Student: How does a small protein grip a surface where greasy side chains lie among charged ones? That is the problem posed by this site on the response regulatory domain of Bradyrhizobium NtrC.

The target is: SILVADDDTAIRTVLNQALSRAGYEVRLTGNAATLWRWVSQGEGDLVITDVVMPDENAFDLLPRIKKMRPNLPVIVMSAQNTFMTAIRPSERGAYEYLPKPFDLKELITIVGRAL

Our 94-residue starting minibinder is: DAVAAIIKLLTEFMDNGKRGEIVNILRDAFGPDSGITGQEAVKYIREHPDEVIDKLAKVKSDDDEITRALKELIRAVAKGSTSAIMFVQLLLDN

Tutor: It has to cover the nonpolar groups while accommodating the charges. Every structure and binding effect we discuss is computed, not measured.

Student: Suppose we introduce R19E. In the binder's second helix, Arg19 sits near the target's Arg21. What happens to binding?

Tutor: Predicted binding increases. Glu19 forms a salt bridge with Arg21, and turning repulsion into attraction probably outweighs the loss of contacts from the binder's Thr11 and Leu90. This becomes the running best, on which we build.

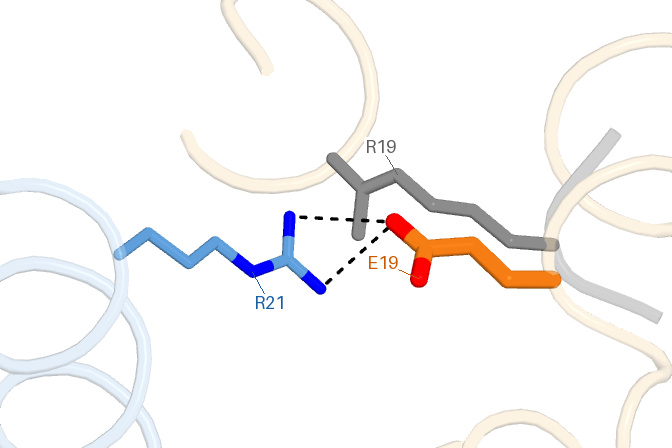
R19E beside the target's Arg21, with the old side chain gray, the new one orange and target residues blue. Only one of the repeated predictions is pictured each time, with dashes for its possible hydrogen bonds; the text goes by what most predictions agree on, which may be fewer bonds.

Student: The binder's Asp15 grazes the target's Gln17, Glu19 pairs with Arg21, and Met86, in the sixth helix, rests on Pro101 and Phe102. Could D15L, E19D and M86G tighten the hold?

Tutor: No, the predicted hold is far looser, with no reliable docking. Glycine removes a nonpolar side chain and tends to destabilize helices, but the other substitutions may share the blame.

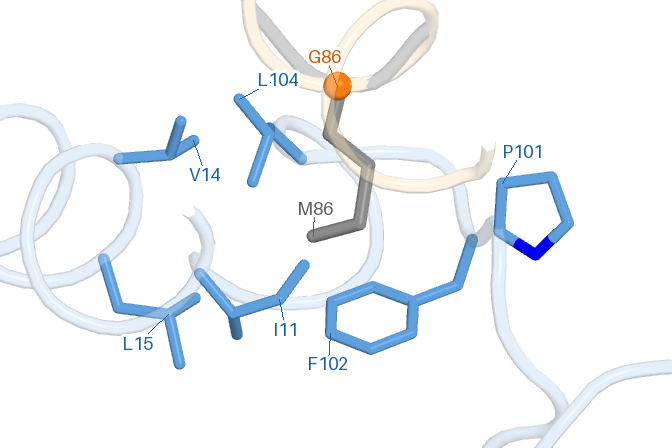
M86G laid onto the earlier pose, near the target's Pro101, Phe102 and Leu104.

Student: If we make T11V, Q39V and M86L, do we lose affinity? Thr11 lies against the target's Thr13, Gln39 in the third helix now just brushes Asp103, and Met86 covers Pro101 and Phe102.

Tutor: No, we gain predicted affinity, and this is the new running best. Val11 skims the target's Thr13 and Gln17, Val39 meets Asp103, and Leu86 sits on Phe102. The binder's Gln89 also gains a hydrogen bond to the backbone of Leu104. The helix may seat better, though no substitution can be credited alone.

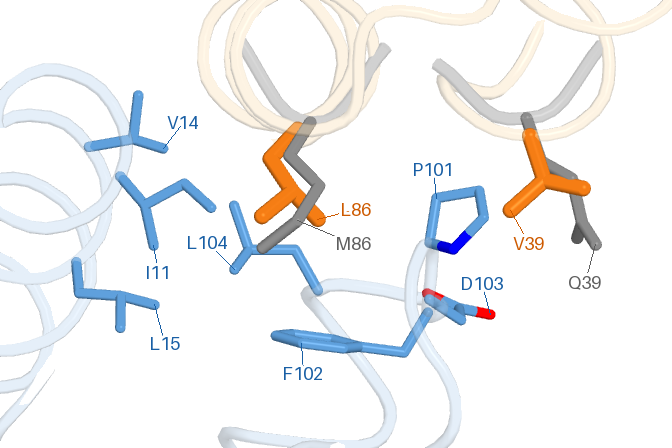
M86L and Q39V with the target's Phe102, Asp103 and Leu104.

Student: What happens with A4Q, Q89R and D93Y? Ala4 grazes the target's Ala10, Gln89 hydrogen-bonds to the backbone of Phe102 and Leu104, and Asp93 lies against Lys105, near Asp103.

Tutor: Predicted binding drops sharply, and no dependable pose emerges. Glutamine's amide both donates and accepts hydrogen bonds, whereas arginine's side chain only donates, so Arg89 is one plausible cause.

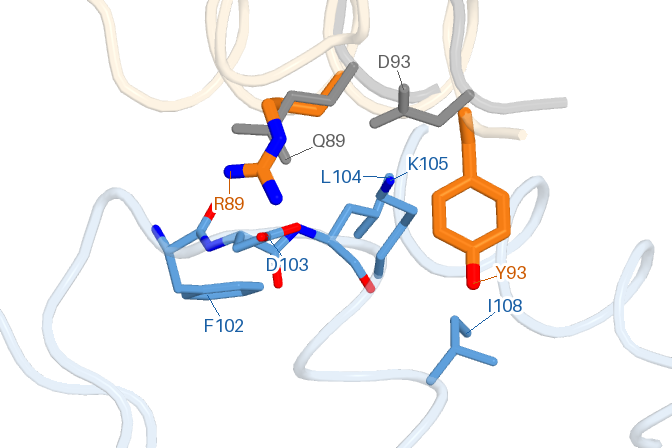
Q89R and D93Y laid onto the earlier pose, beside the target's Phe102, Asp103, Leu104 and Lys105.

Student: Could M14R, K71H and L90F give a tighter hold? Met14 brushes the target's Gln17 and Arg21, Lys71 makes no lasting contact, and Leu90 covers Gln17, Ala18, Arg21 and Leu104.

Tutor: No, the modelled hold stays similar, so the running best stands. Arg14 hydrogen-bonds to Gln17 but brings positive charge near Arg21, and Glu19 loses its salt bridge. Phe90 keeps leucine's partners except Leu104 and adds a backbone hydrogen bond to Arg21, while His71 stays off the target. Gains and losses may cancel.

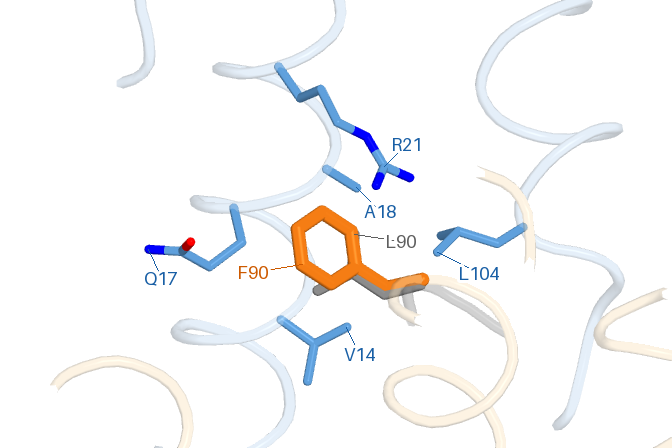
L90F among the target's Gln17, Ala18, Arg21 and Leu104.

Student: Do we lose affinity with A4L, M14N and T82M? Ala4 and Met14 touch only lightly, while Thr82 nestles against the target's Ile11, Lys100 and Pro101.

Tutor: Yes, predicted affinity falls steeply. Met82 keeps those partners, Leu4 meets the target's Thr9 and Ala10, and Asn14 brushes Arg21. These contacts don't explain the drop.

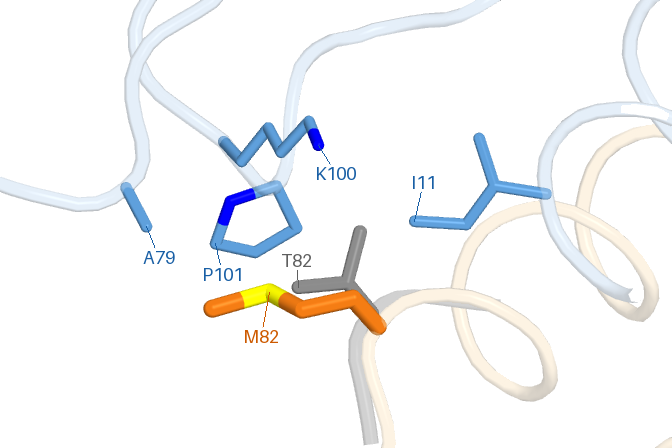
T82M beside the target's Ile11, Lys100 and Pro101.

Student: Suppose we introduce A4T, M14I and D93E, changing those same light contacts and the aspartate beside the target's Asp103 and Lys105. How does binding respond?

Tutor: Predicted binding stays put, and we keep the running best. Thr4 meets the target's Thr9, Ile14 grazes Arg21, and Glu93 has no stable contact. Escaping Asp103's charge may offset leaving Lys105.

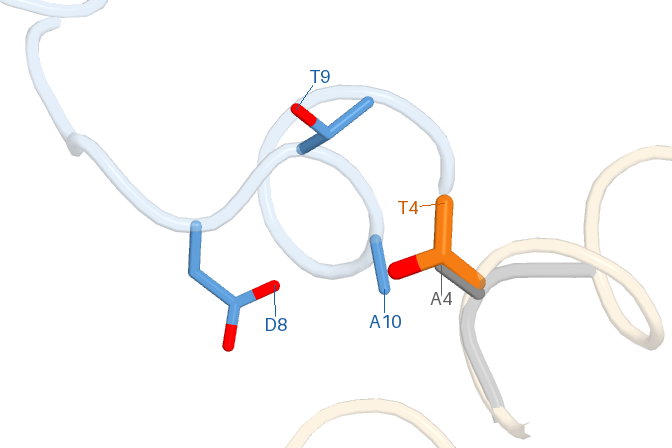
A4T near the target's Asp8, Thr9 and Ala10.

Student: The binder's Ile7 rests on the target's Val14, Glu19 pairs with Arg21, and Val39 meets Asp103. Could I7Y, E19Q and V39I tighten the hold?

Tutor: No, the computed hold is much looser. Tyr7 reaches the target's Ala10 and Val14, but Gln19 only skims Arg21 and Ile39 loses contact. Neutral glutamine cannot form the salt bridge, which likely contributes.

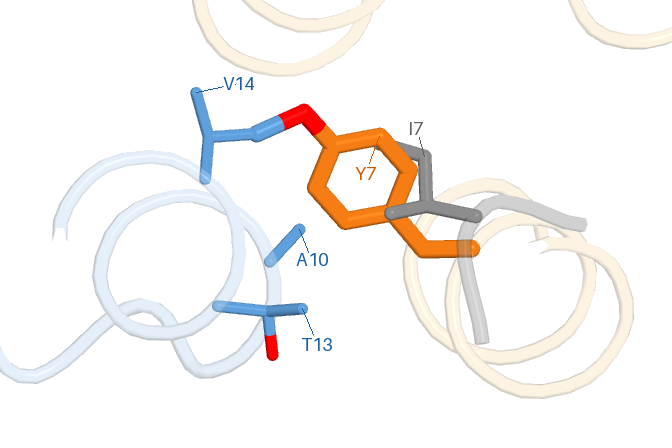
I7Y beside the target's Ala10, Thr13 and Val14.

Student: If we make D15Y, V39M and L90F, do we lose affinity? Asp15 grazes the target's Gln17, Val39 meets Asp103, and Leu90 spans Gln17, Ala18, Arg21 and Leu104.

Tutor: No, predicted affinity is kept, without displacing the running best. Tyr15 hydrogen-bonds to Gln17 and Met39 still meets Asp103. Phe90 gives up Leu104, but the binder's Leu86 picks it up, perhaps making an even trade.

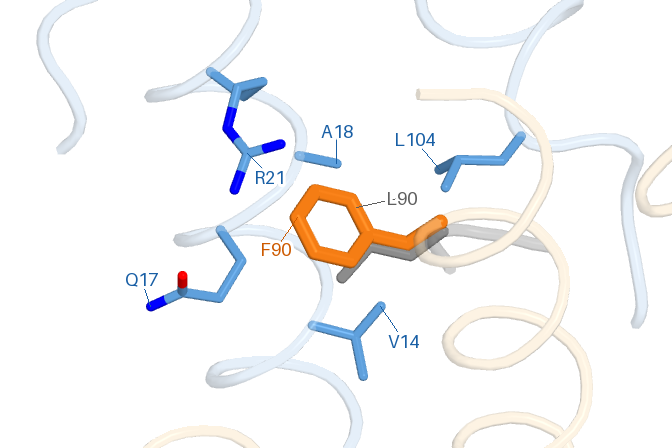
L90F with the target's Val14, Gln17, Ala18, Arg21 and Leu104.

Student: What happens with A4Q, E19D and D93E? Ala4 brushes the target's Ala10, Glu19 pairs with Arg21, and Asp93 leans on Lys105.

Tutor: Predicted binding decreases. Gln4 meets the target's Thr9, Glu93 just reaches Lys105, and Asp19 loses Arg21. Since D93E appeared in an earlier neutral design, I suspect position 19, where aspartate has the charge but apparently lacks the reach.

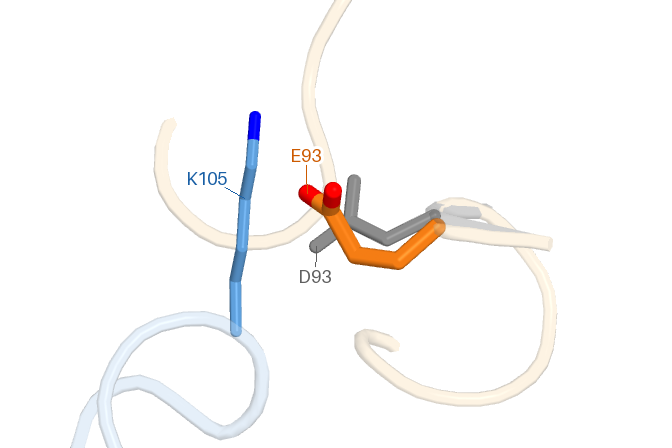
D93E beside the target's Lys105.

Student: Could I7M, S83L and Q89H give a tighter hold? Ile7 sits on the target's Val14, Ser83 against Ala10 and Ile11, and Gln89 bonds to the backbone of Phe102 and Leu104.

Tutor: No, the predicted hold is far looser, and the binder finds no convincing placement. Leucine may crowd serine's space, and histidine may miss the backbone bonds, but their effects can't be separated.

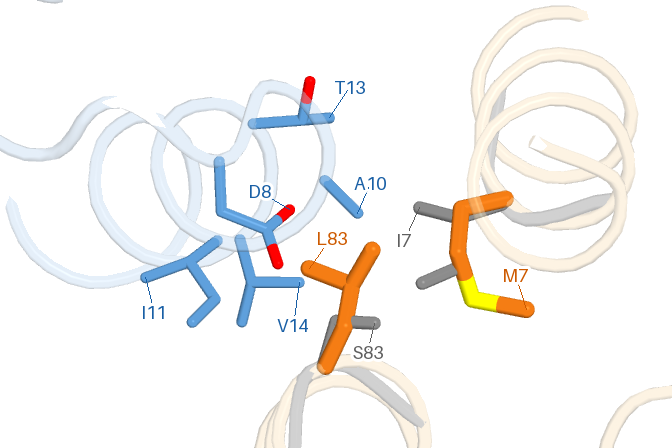
S83L and I7M laid onto the earlier pose, near the target's Ala10, Ile11 and Val14.

Student: Do we lose affinity with I7R, M14Q and S83V? Again Ile7 is on the target's Val14 and Ser83 on Ala10 and Ile11, while Met14 skims Gln17 and Arg21.

Tutor: Yes, modelled affinity falls a long way. Arg7 leaves the target's Val14 and only grazes Thr9, Gln14 brushes Thr13 and Gln17, and Val83 keeps serine's partners. Lost nonpolar contact at 7 or branched bulk at 83 could be responsible.

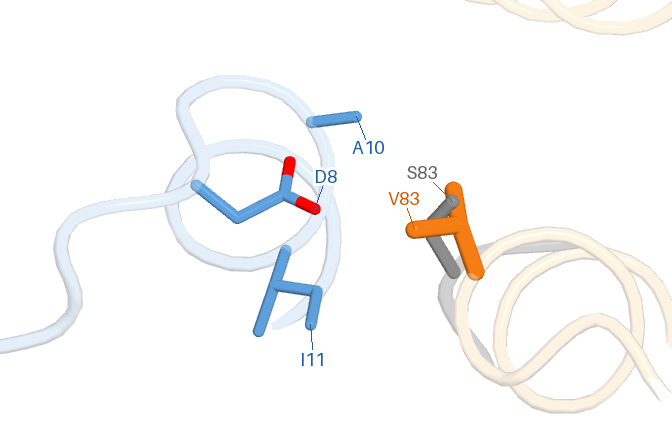
S83V beside the target's Asp8, Ala10 and Ile11.

Student: Suppose we introduce L86I, L90P and D93S. Leu86 rests on the target's Phe102, Leu90 on Gln17, Ala18, Arg21 and Leu104, and Asp93 on Lys105. What happens to binding?

Tutor: Predicted binding decreases greatly, with no trustworthy pose. Proline lacks the backbone NH that a helix needs, so it may distort the binder's main contact helix, though it isn't tested alone.

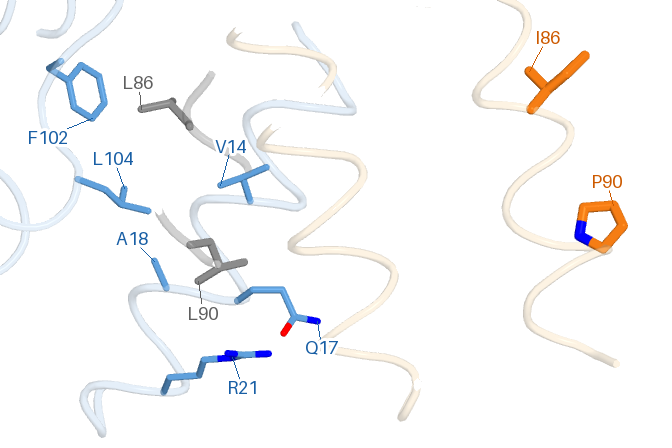
L90P and L86I laid onto the earlier pose, near the target's Ala18, Arg21, Phe102 and Leu104.

Student: Could K8D, S83A and L90F tighten the hold? Lys8 has no lasting contact, Ser83 meets the target's Ala10 and Ile11, and Leu90 covers Gln17, Ala18, Arg21 and Leu104.

Tutor: Yes, the predicted hold is tighter, giving a new running best. Ala83 and Phe90 keep their predecessors' partners, and the binder's Asp8 grazes the target's Thr13. Alanine stays small, favors helices and puts no hydroxyl against nonpolar neighbors, which may help. L90F also appeared in neutral designs, so its share is uncertain.

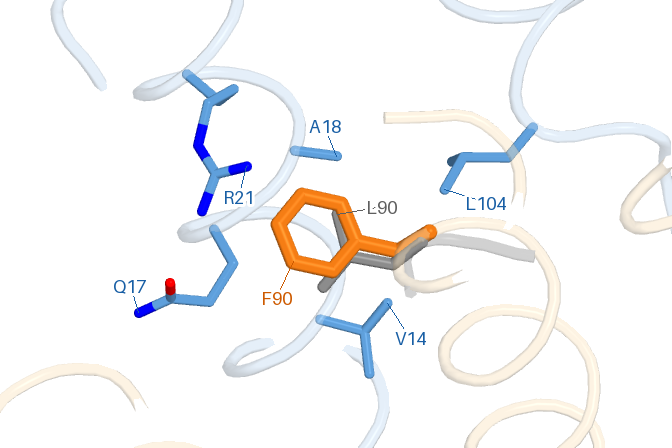
L90F against the target's Gln17, Ala18, Arg21 and Leu104.

Student: If we make L86Q alone, do we lose affinity? Leu86 now lies on the target's Phe102 and Leu104.

Tutor: Yes, predicted affinity falls heavily. Gln86 keeps both neighbors and hydrogen-bonds to Phe102's backbone, but the binder's Gln89 loses its bond to Leu104. Burying an amide in this greasy spot probably costs more than the new bond repays.

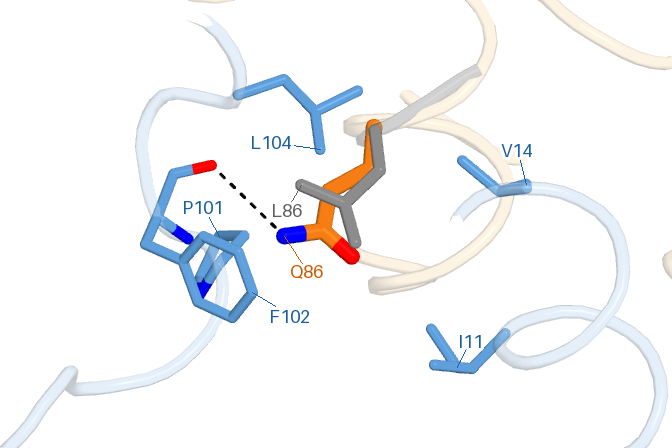
L86Q among the target's Ile11, Val14, Phe102 and Leu104.

Student: And what does M14R do by itself? Met14 still just brushes the target's Gln17 and Arg21.

Tutor: Predicted binding stays put, so we don't carry it forward. Arg14 hydrogen-bonds to Gln17, and the binder's Phe90 gains a backbone hydrogen bond to Arg21, but repulsion between the arginines may cancel the benefit.

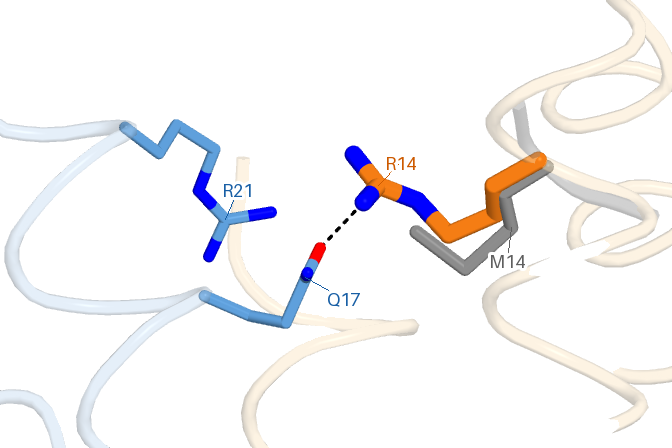
M14R beside the target's Gln17 and Arg21.

Student: Which design is best overall?

Tutor: The one carrying K8D, T11V, R19E, Q39V, S83A, M86L and L90F. It is predicted to bind far better than the start, with a confidently modelled interface.

Its sequence is: DAVAAIIDLLVEFMDNGKEGEIVNILRDAFGPDSGITGVEAVKYIREHPDEVIDKLAKVKSDDDEITRALKELIRAVAKGSTAAILFVQFLLDN

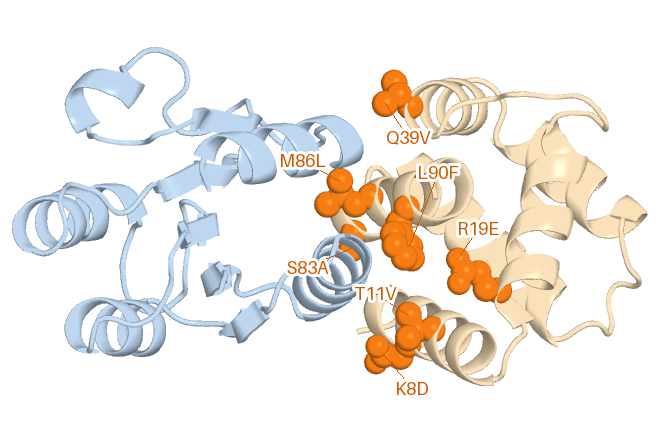
The final complex, with the target pale blue, the binder pale orange and side chains that differ from the start as orange spheres.

Student: So what does this target want from a binder?

Tutor: The predictions favor a mostly nonpolar face on the sixth helix. That means leucine at 86 against the target's Phe102 and Leu104, a small residue at 83 against Ala10 and Ile11, and leucine or phenylalanine at 90 over Ala18. The binder's Thr82, Ile85, Phe87 and Ile7 extend this cover across the target's Ile11, Pro101 and Val14. For polar contacts, they favor glutamine at 89 to bond with the target's backbone, and glutamate at 19 to reach Arg21.

Single substitutions argue against arginine at 19 and glutamine at 86. Less certainly, because they come with other changes, the predictions disfavor glycine or proline in the contact helix, more bulk at 82 or 83, a shorter or neutral residue at 19, and replacing Ile7 or Gln89.